# Tuning a nanobody against a Negativicutes flavodoxin

A loop tryptophan was the landmark of the site on this target, a flavodoxin from Negativicutes. The site also included a second loop bearing a tyrosine, a helical patch of uncharged side chains, and a positively charged lysine and arginine.

Target sequence: MAAGCGTSEKKAEKPDAKPAVKTETATKKAEAASSPGGKKILVAYFSRTGEEYNVGVITKGNTAVVADAIADLTGADKFEIKTVKPYPQNYRETTDIAKKELQDNARPKIVGKPENLKDYDTVFLGYPIWWSDLPMAVYTFLESNDFNGKTIIPFCTSAGSYMTGKESRIADHAKGATVLNKGLGLPGRMSQEDPKAVKNEVEKWLKDIGY

Starting nanobody: EVQLVESGGGLVQPGGSLRLSCAASGRSVSLLILAWYRQAPGKGRELVAGITFNGRTDYADSVKGRFTISRDNAKNTLYLQMNSLRPEDTAVYYCVAKVPDPGSDISDDPSEYDYWGQGTLVTVSS

All structures and mutation effects were inferred from computed predictions, not measured. Numbering is sequential along each chain, with no antibody scheme.

At the start, binder F53 in CDR2 and P102 in CDR3 lay against the tryptophan, target W131. Binder T52, S104 and D105 gathered around target S132, and binder R56 and D105 both reached target K166.

## 1. N54D+D101E

Versus the starting design, the N54D+D101E variant was probably the weaker binder. Binder N54 had rested against target L102, while binder D101 only grazed target W131. The variant could not be placed reliably, so its contacts offered no explanation, and neither mutation could be blamed alone.

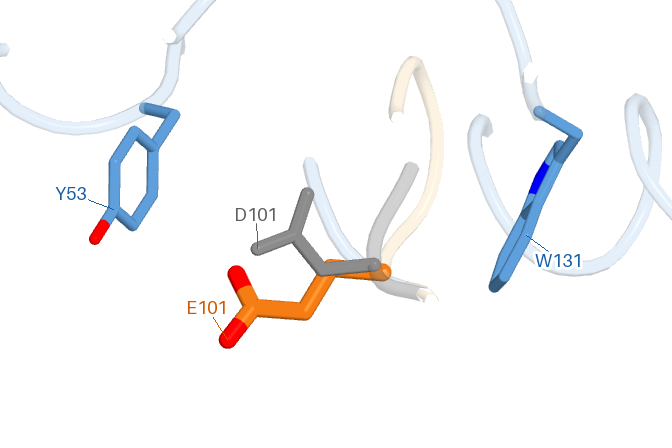
D101E laid onto the earlier pose, with the old side chain in gray, the new one in orange, and target Y53 and W131 in blue. Each close-up shows one of several predicted models, with close polar atoms joined by dashes; only those that persist from model to model count as bonds in the text.

## 2. R56Q

R56Q was predicted to leave the nanobody better able to bind the target. In CDR2, the arginine had pressed its positive charge close to target K166 and R169. Glutamine kept the packing on R169 and hydrogen-bonded to target D133 and K166, probably replacing repulsion with favorable polar contacts. The pose shifted, and binder G103 gained a backbone hydrogen bond with target A159. R56Q was carried forward.

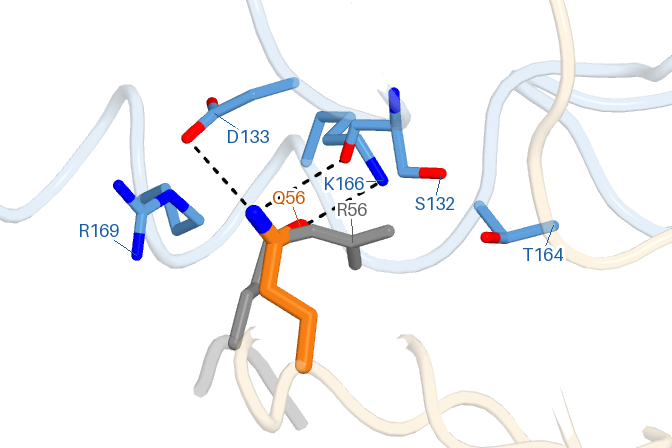
R56Q with target S132, D133, K166 and R169.

## 3. D105I

Owing to D105I, the modelled complex weakened greatly. The CDR3 aspartate had formed a salt bridge with target K166 and sat against target I129 and S132. With isoleucine, no dependable pose emerged. A hydrocarbon side chain cannot pair with lysine's charge, which likely contributed to the loss.

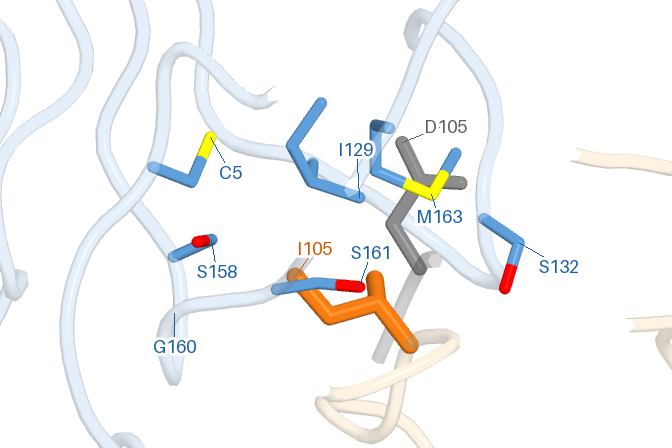
D105I with target I129, S132, S161 and M163.

## 4. D108S

For binding to the target, D108S was predicted to be about neutral. The CDR3 aspartate had leaned on target Y162, which the smaller serine only brushed. The pose moved and binder G103 lost its bond with target A159, suggesting that neither contact was essential in this design. The running best was unchanged.

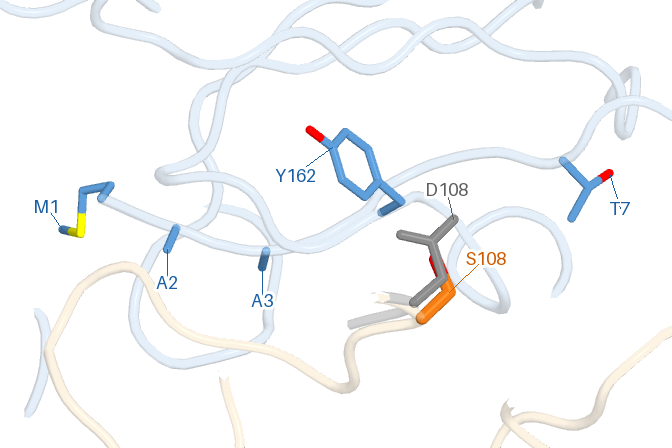
D108S with target Y162 and residues near the target's N terminus.

## 5. D58K

Once D58K was made, the predicted interaction was undermined. The CDR2 aspartate had packed against target G165 and hydrogen-bonded to its backbone. Lysine made only glancing contact with target M163 and G165. Its longer, positive side chain cannot accept a hydrogen bond, a plausible reason for the decline.

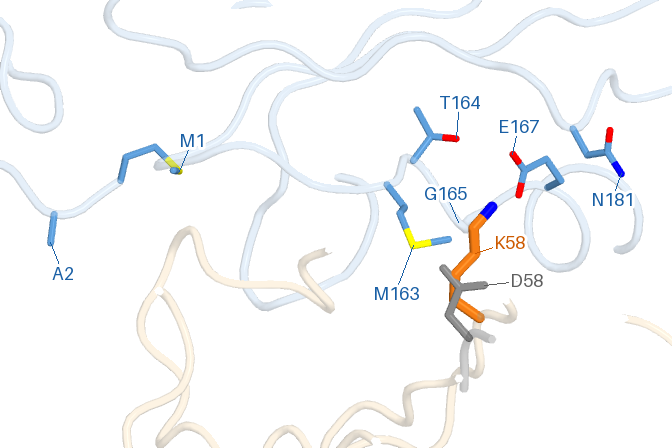
D58K with target M163, T164, G165 and E167.

## 6. D58E+S107N

The computed affinity conferred by D58E+S107N trailed that of the running best. In a shifted pose, binder E58 lacked aspartate's bond to the target G165 backbone and merely skimmed T164, G165 and K166. In CDR3, N107 lay against target Y162, whereas serine had grazed target G160 and S161. Length may have mattered as well as charge at position 58, but the mutations were not tested separately.

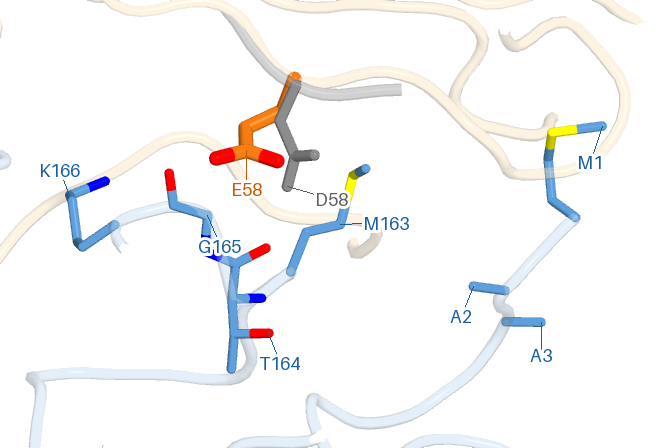
D58E with target M163, T164, G165 and K166.

## 7. D105S

Versus the running best, the D105S variant was probably the weaker binder. Serine still touched target S132, but lost the packing on target I129 and replaced the K166 salt bridge with a hydrogen bond. Binder Q56 gained packing on target D133. A neutral hydroxyl appeared to be only a partial substitute for the carboxylate.

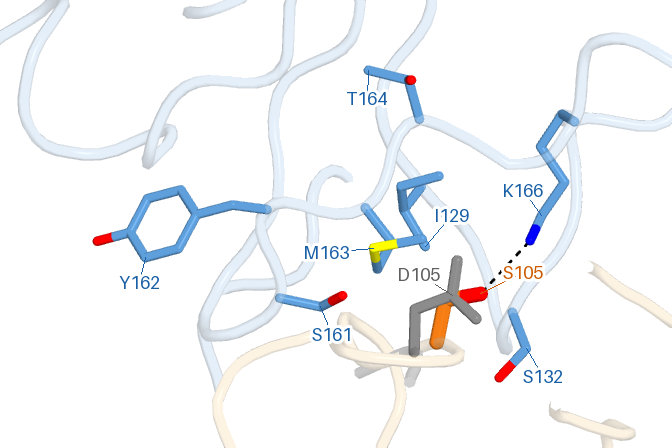
D105S with target I129, S132 and K166.

## 8. T52Y+D105V

T52Y+D105V was expected to leave the nanobody far less able to bind. Both original residues had contacted target S132, and the variant had no trustworthy pose. Valine removed the charge that paired with target K166, and tyrosine may have crowded the CDR2 contact. The result resembled D105I, although each mutation's share remained unknown.

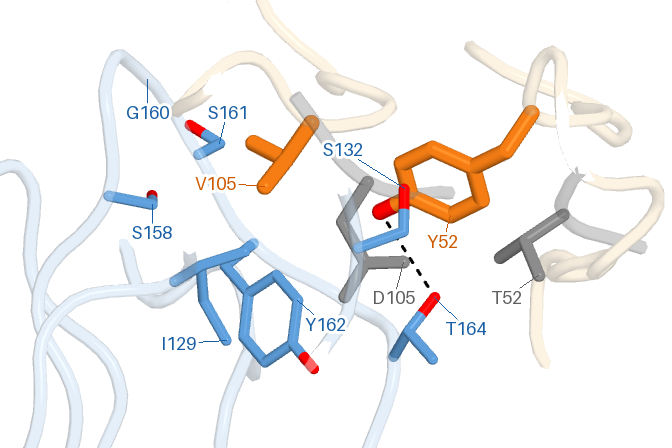
T52Y+D105V with target I129, S132, S161 and Y162.

## 9. G103Y

With G103Y, the modelled complex stayed about as strong as before. The CDR3 glycine's backbone bond with target A159 gave way to tyrosine packing against target Y53 and A159. As the pose adjusted, binder D105 reached target Y162, and binder S107 bonded to the backbone of target S161. Gains and losses apparently cancelled, and glycine was retained.

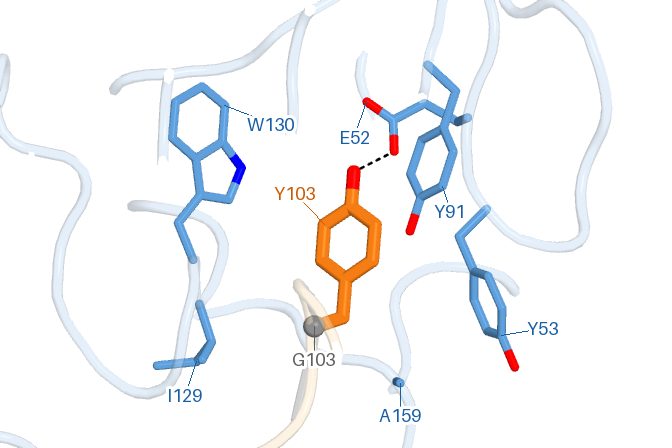
G103Y with target Y53, Y91, W130 and A159.

## 10. G103M+I106N

For predicted binding, G103M+I106N was severely detrimental. Binder G103 had bonded to the target A159 backbone, while binder I106 lightly touched target S161 and Y162. The variant's placement was too uncertain to reveal a cause. Since position 103 had tolerated tyrosine, added bulk there seemed an insufficient explanation.

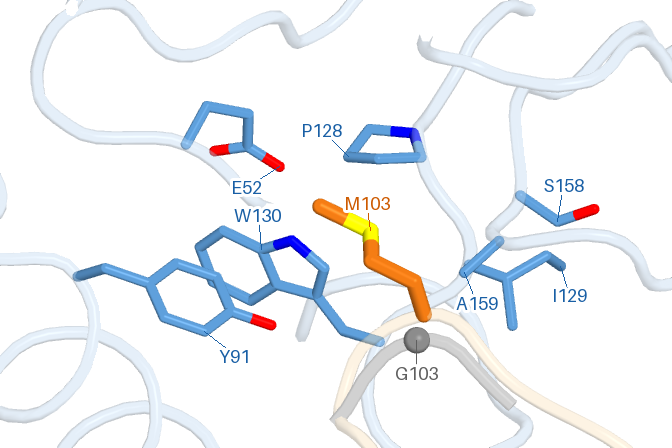
G103M with target I129, W130, S158 and A159.

## 11. D58H+D105L

Once D58H+D105L was made, the computed interaction was badly undermined. The pair removed the aspartates that had engaged the target G165 backbone and target K166, and no reliable pose remained. Replacing either aspartate alone had already been unfavorable, so both mutations may have contributed.

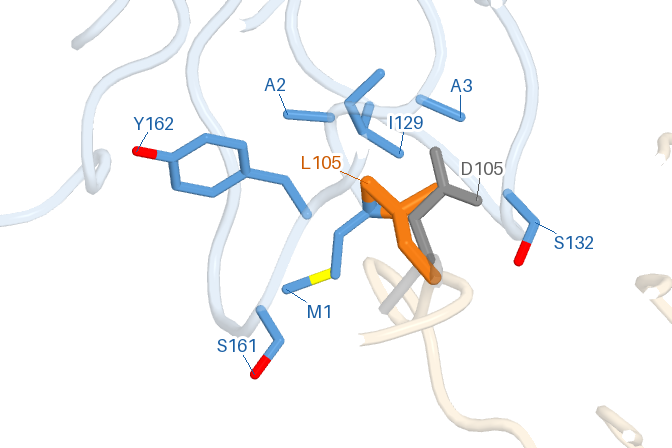
D105L with target I129, S132, S161 and Y162.

## 12. F53N

The predicted affinity conferred by F53N fell short of the running best's. The CDR2 phenylalanine had nestled against target L102 and W131. Asparagine lost that packing and only grazed target S132 in a shifted pose. A small amide was probably a poor match for this hydrophobic surface.

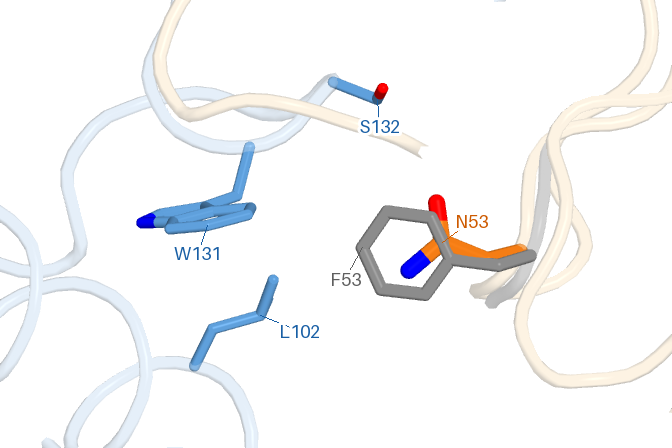
F53N with target L102, W131 and S132.

## 13. P100A+P102F

Versus the running best, the P100A+P102F variant was probably the stronger binder. In CDR3, P102 had contacted target T95 and W131. Phenylalanine kept these contacts and the backbone hydrogen bond with W131, while also reaching target Y91, A98 and W130. Binder A100 made no consistent contact, whereas proline had brushed W131. The pose shifted, and binder E112 bonded to the target S161 backbone.

Fuller packing against the aromatic patch was a plausible explanation, but removing prolines can also free a loop, and neither mutation was isolated. Both were carried forward.

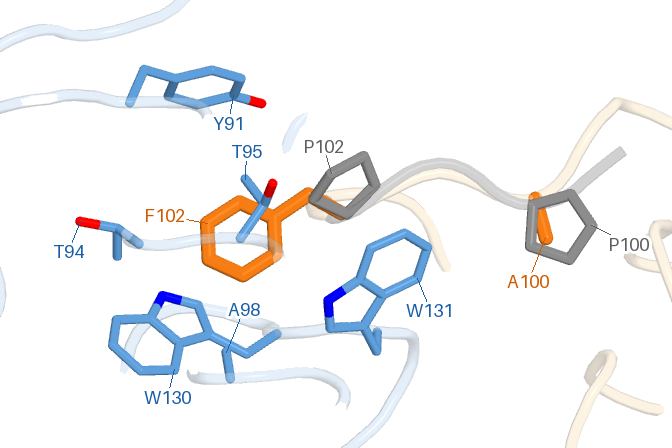
P100A+P102F with target Y91, T95, A98, W130 and W131.

## 14. F53Y

F53Y was predicted to leave the nanobody less able to bind. The new ring stayed against target W131 but lost target L102. The added hydroxyl may have suited this nonpolar spot poorly, consistent with the result for asparagine.

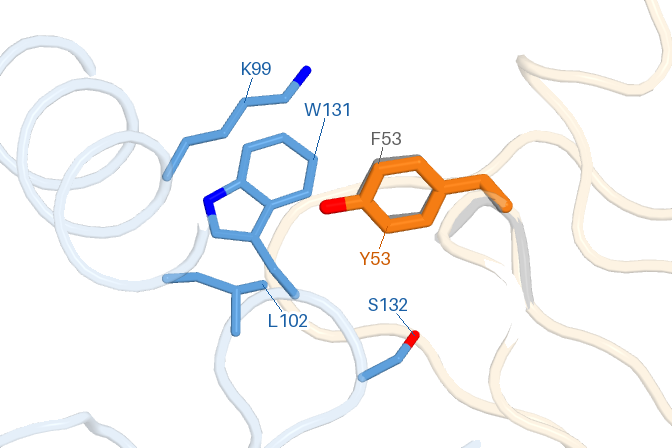
F53Y, with the old binder laid onto the new pose, beside target K99, L102, W131 and S132.

## 15. I106W

Owing to I106W, the modelled complex weakened. The CDR3 isoleucine had skimmed target Y162, M163 and T164. Tryptophan settled against T164, while binder D58 lost its contact with that residue. The large ring may have fitted poorly, but this exchange of contacts did not clearly explain the decline.

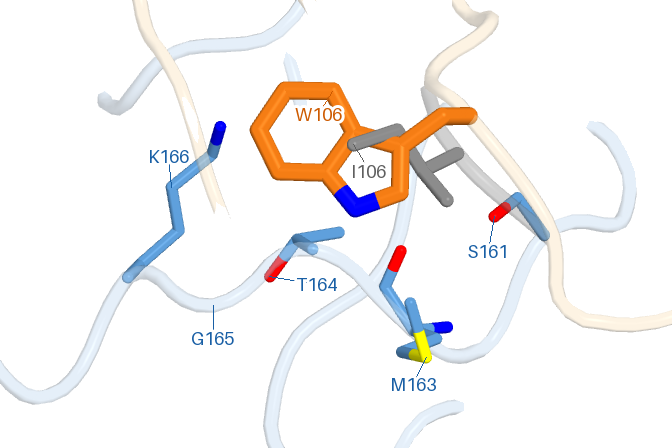
I106W with target S161, M163, T164 and G165.

## 16. T52N

For binding to the target, T52N was computed to be beneficial. The CDR2 asparagine preserved threonine's packing on target S132 and added a hydrogen bond to its backbone. Binder N54 also bonded to the target W131 backbone, binder S104 met target Y162, and the backbones of binder I106 and target M163 paired, although binder D58 lost contact with target T164. The amide's longer reach probably helped seat both binder loops. T52N was carried forward.

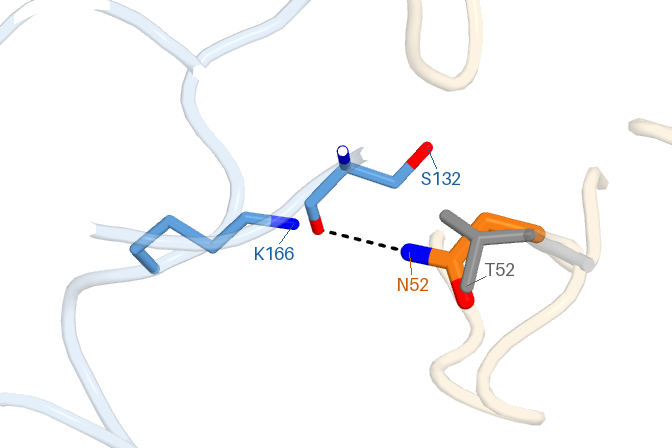
T52N with target S132 and K166.

## 17. K98S+G103Q

Once K98S+G103Q was made, the predicted interaction suffered. Binder K98 in CDR3 had lain against target Y162, whereas serine made no lasting contact. Binder Q103 kept the backbone bond with target A159, packed against it and hydrogen-bonded to target E52. Losing the lysine may have outweighed those additions, though the pair left the cause unresolved.

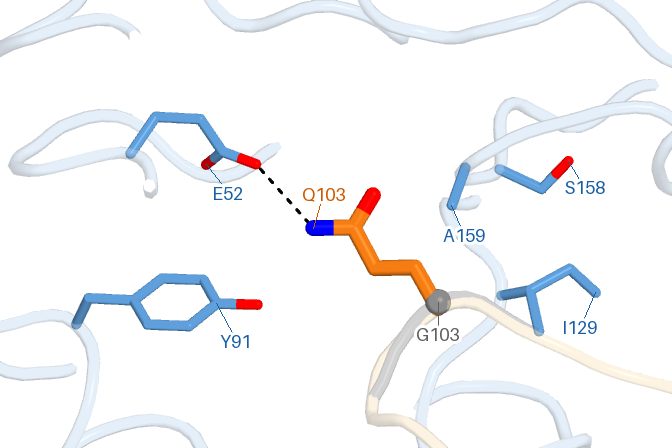
G103Q with target E52, Y91, I129 and A159.

## 18. N54M

The expected affinity conferred by N54M trailed far behind that of the running best. Methionine rested on target L102 but gave up asparagine's hydrogen bond to the target W131 backbone. Target Y162 also lost its packing with binder S104 and its hydrogen bond with binder E112. The CDR2 amide thus seemed to support an arrangement that extended into CDR3.

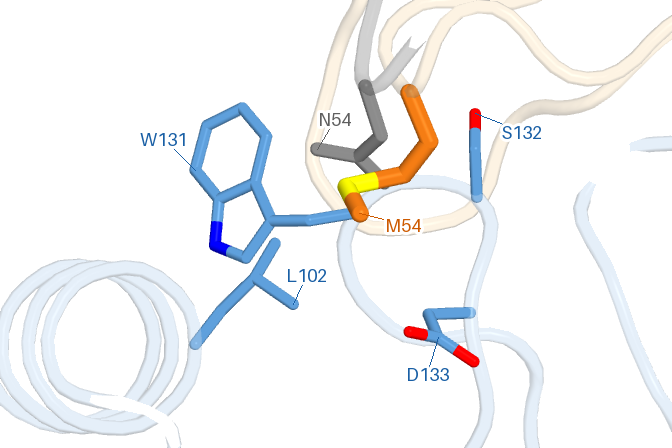
N54M with target L102, W131, S132 and D133.

## The final design

The overall best came from trial 16 and carried T52N+R56Q+P100A+P102F. It was predicted to bind far better than the start, with a confidently modelled interface.

Final sequence: EVQLVESGGGLVQPGGSLRLSCAASGRSVSLLILAWYRQAPGKGRELVAGINFNGQTDYADSVKGRFTISRDNAKNTLYLQMNSLRPEDTAVYYCVAKVADFGSDISDDPSEYDYWGQGTLVTVSS

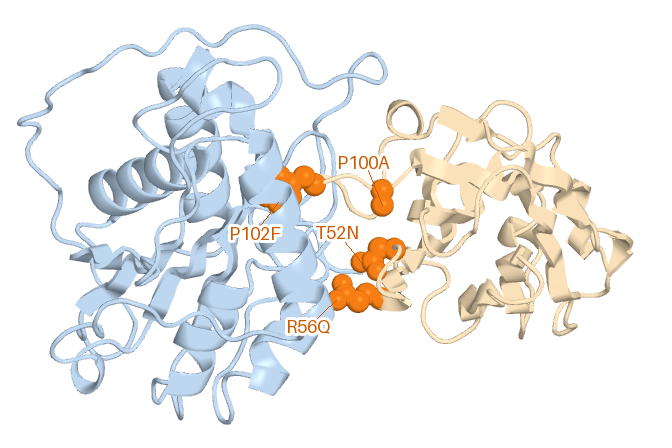
The final complex, with the target in pale blue, the binder in pale orange, and side chains that differ from the start as orange spheres.

## What this target wanted from a binder

The predictions favored hydrophobic rings around target W131: phenylalanine at binder position 53, and F102, introduced together with A100, against target Y91, T95, A98 and W130. They favored asparagines at binder positions 52 and 54, bonding to the backbone of target S132 and W131.

Near target K166 and R169, the preferred binder residues were a neutral glutamine at 56 and a salt-bridging aspartate at 105. Along the target loop from A159 to G165, the best design kept binder D58 against M163, binder K98 against Y162, and backbone bonds from binder G103 and I106. Binder position 103 tolerated tyrosine and 108 tolerated serine, without predicted gain.

The predictions argued against arginine at binder position 56, added polarity at 53, lysine at 58 and tryptophan at 106. Among the largest predicted losses were those of variants with a hydrophobic side chain in place of binder N54 or D105.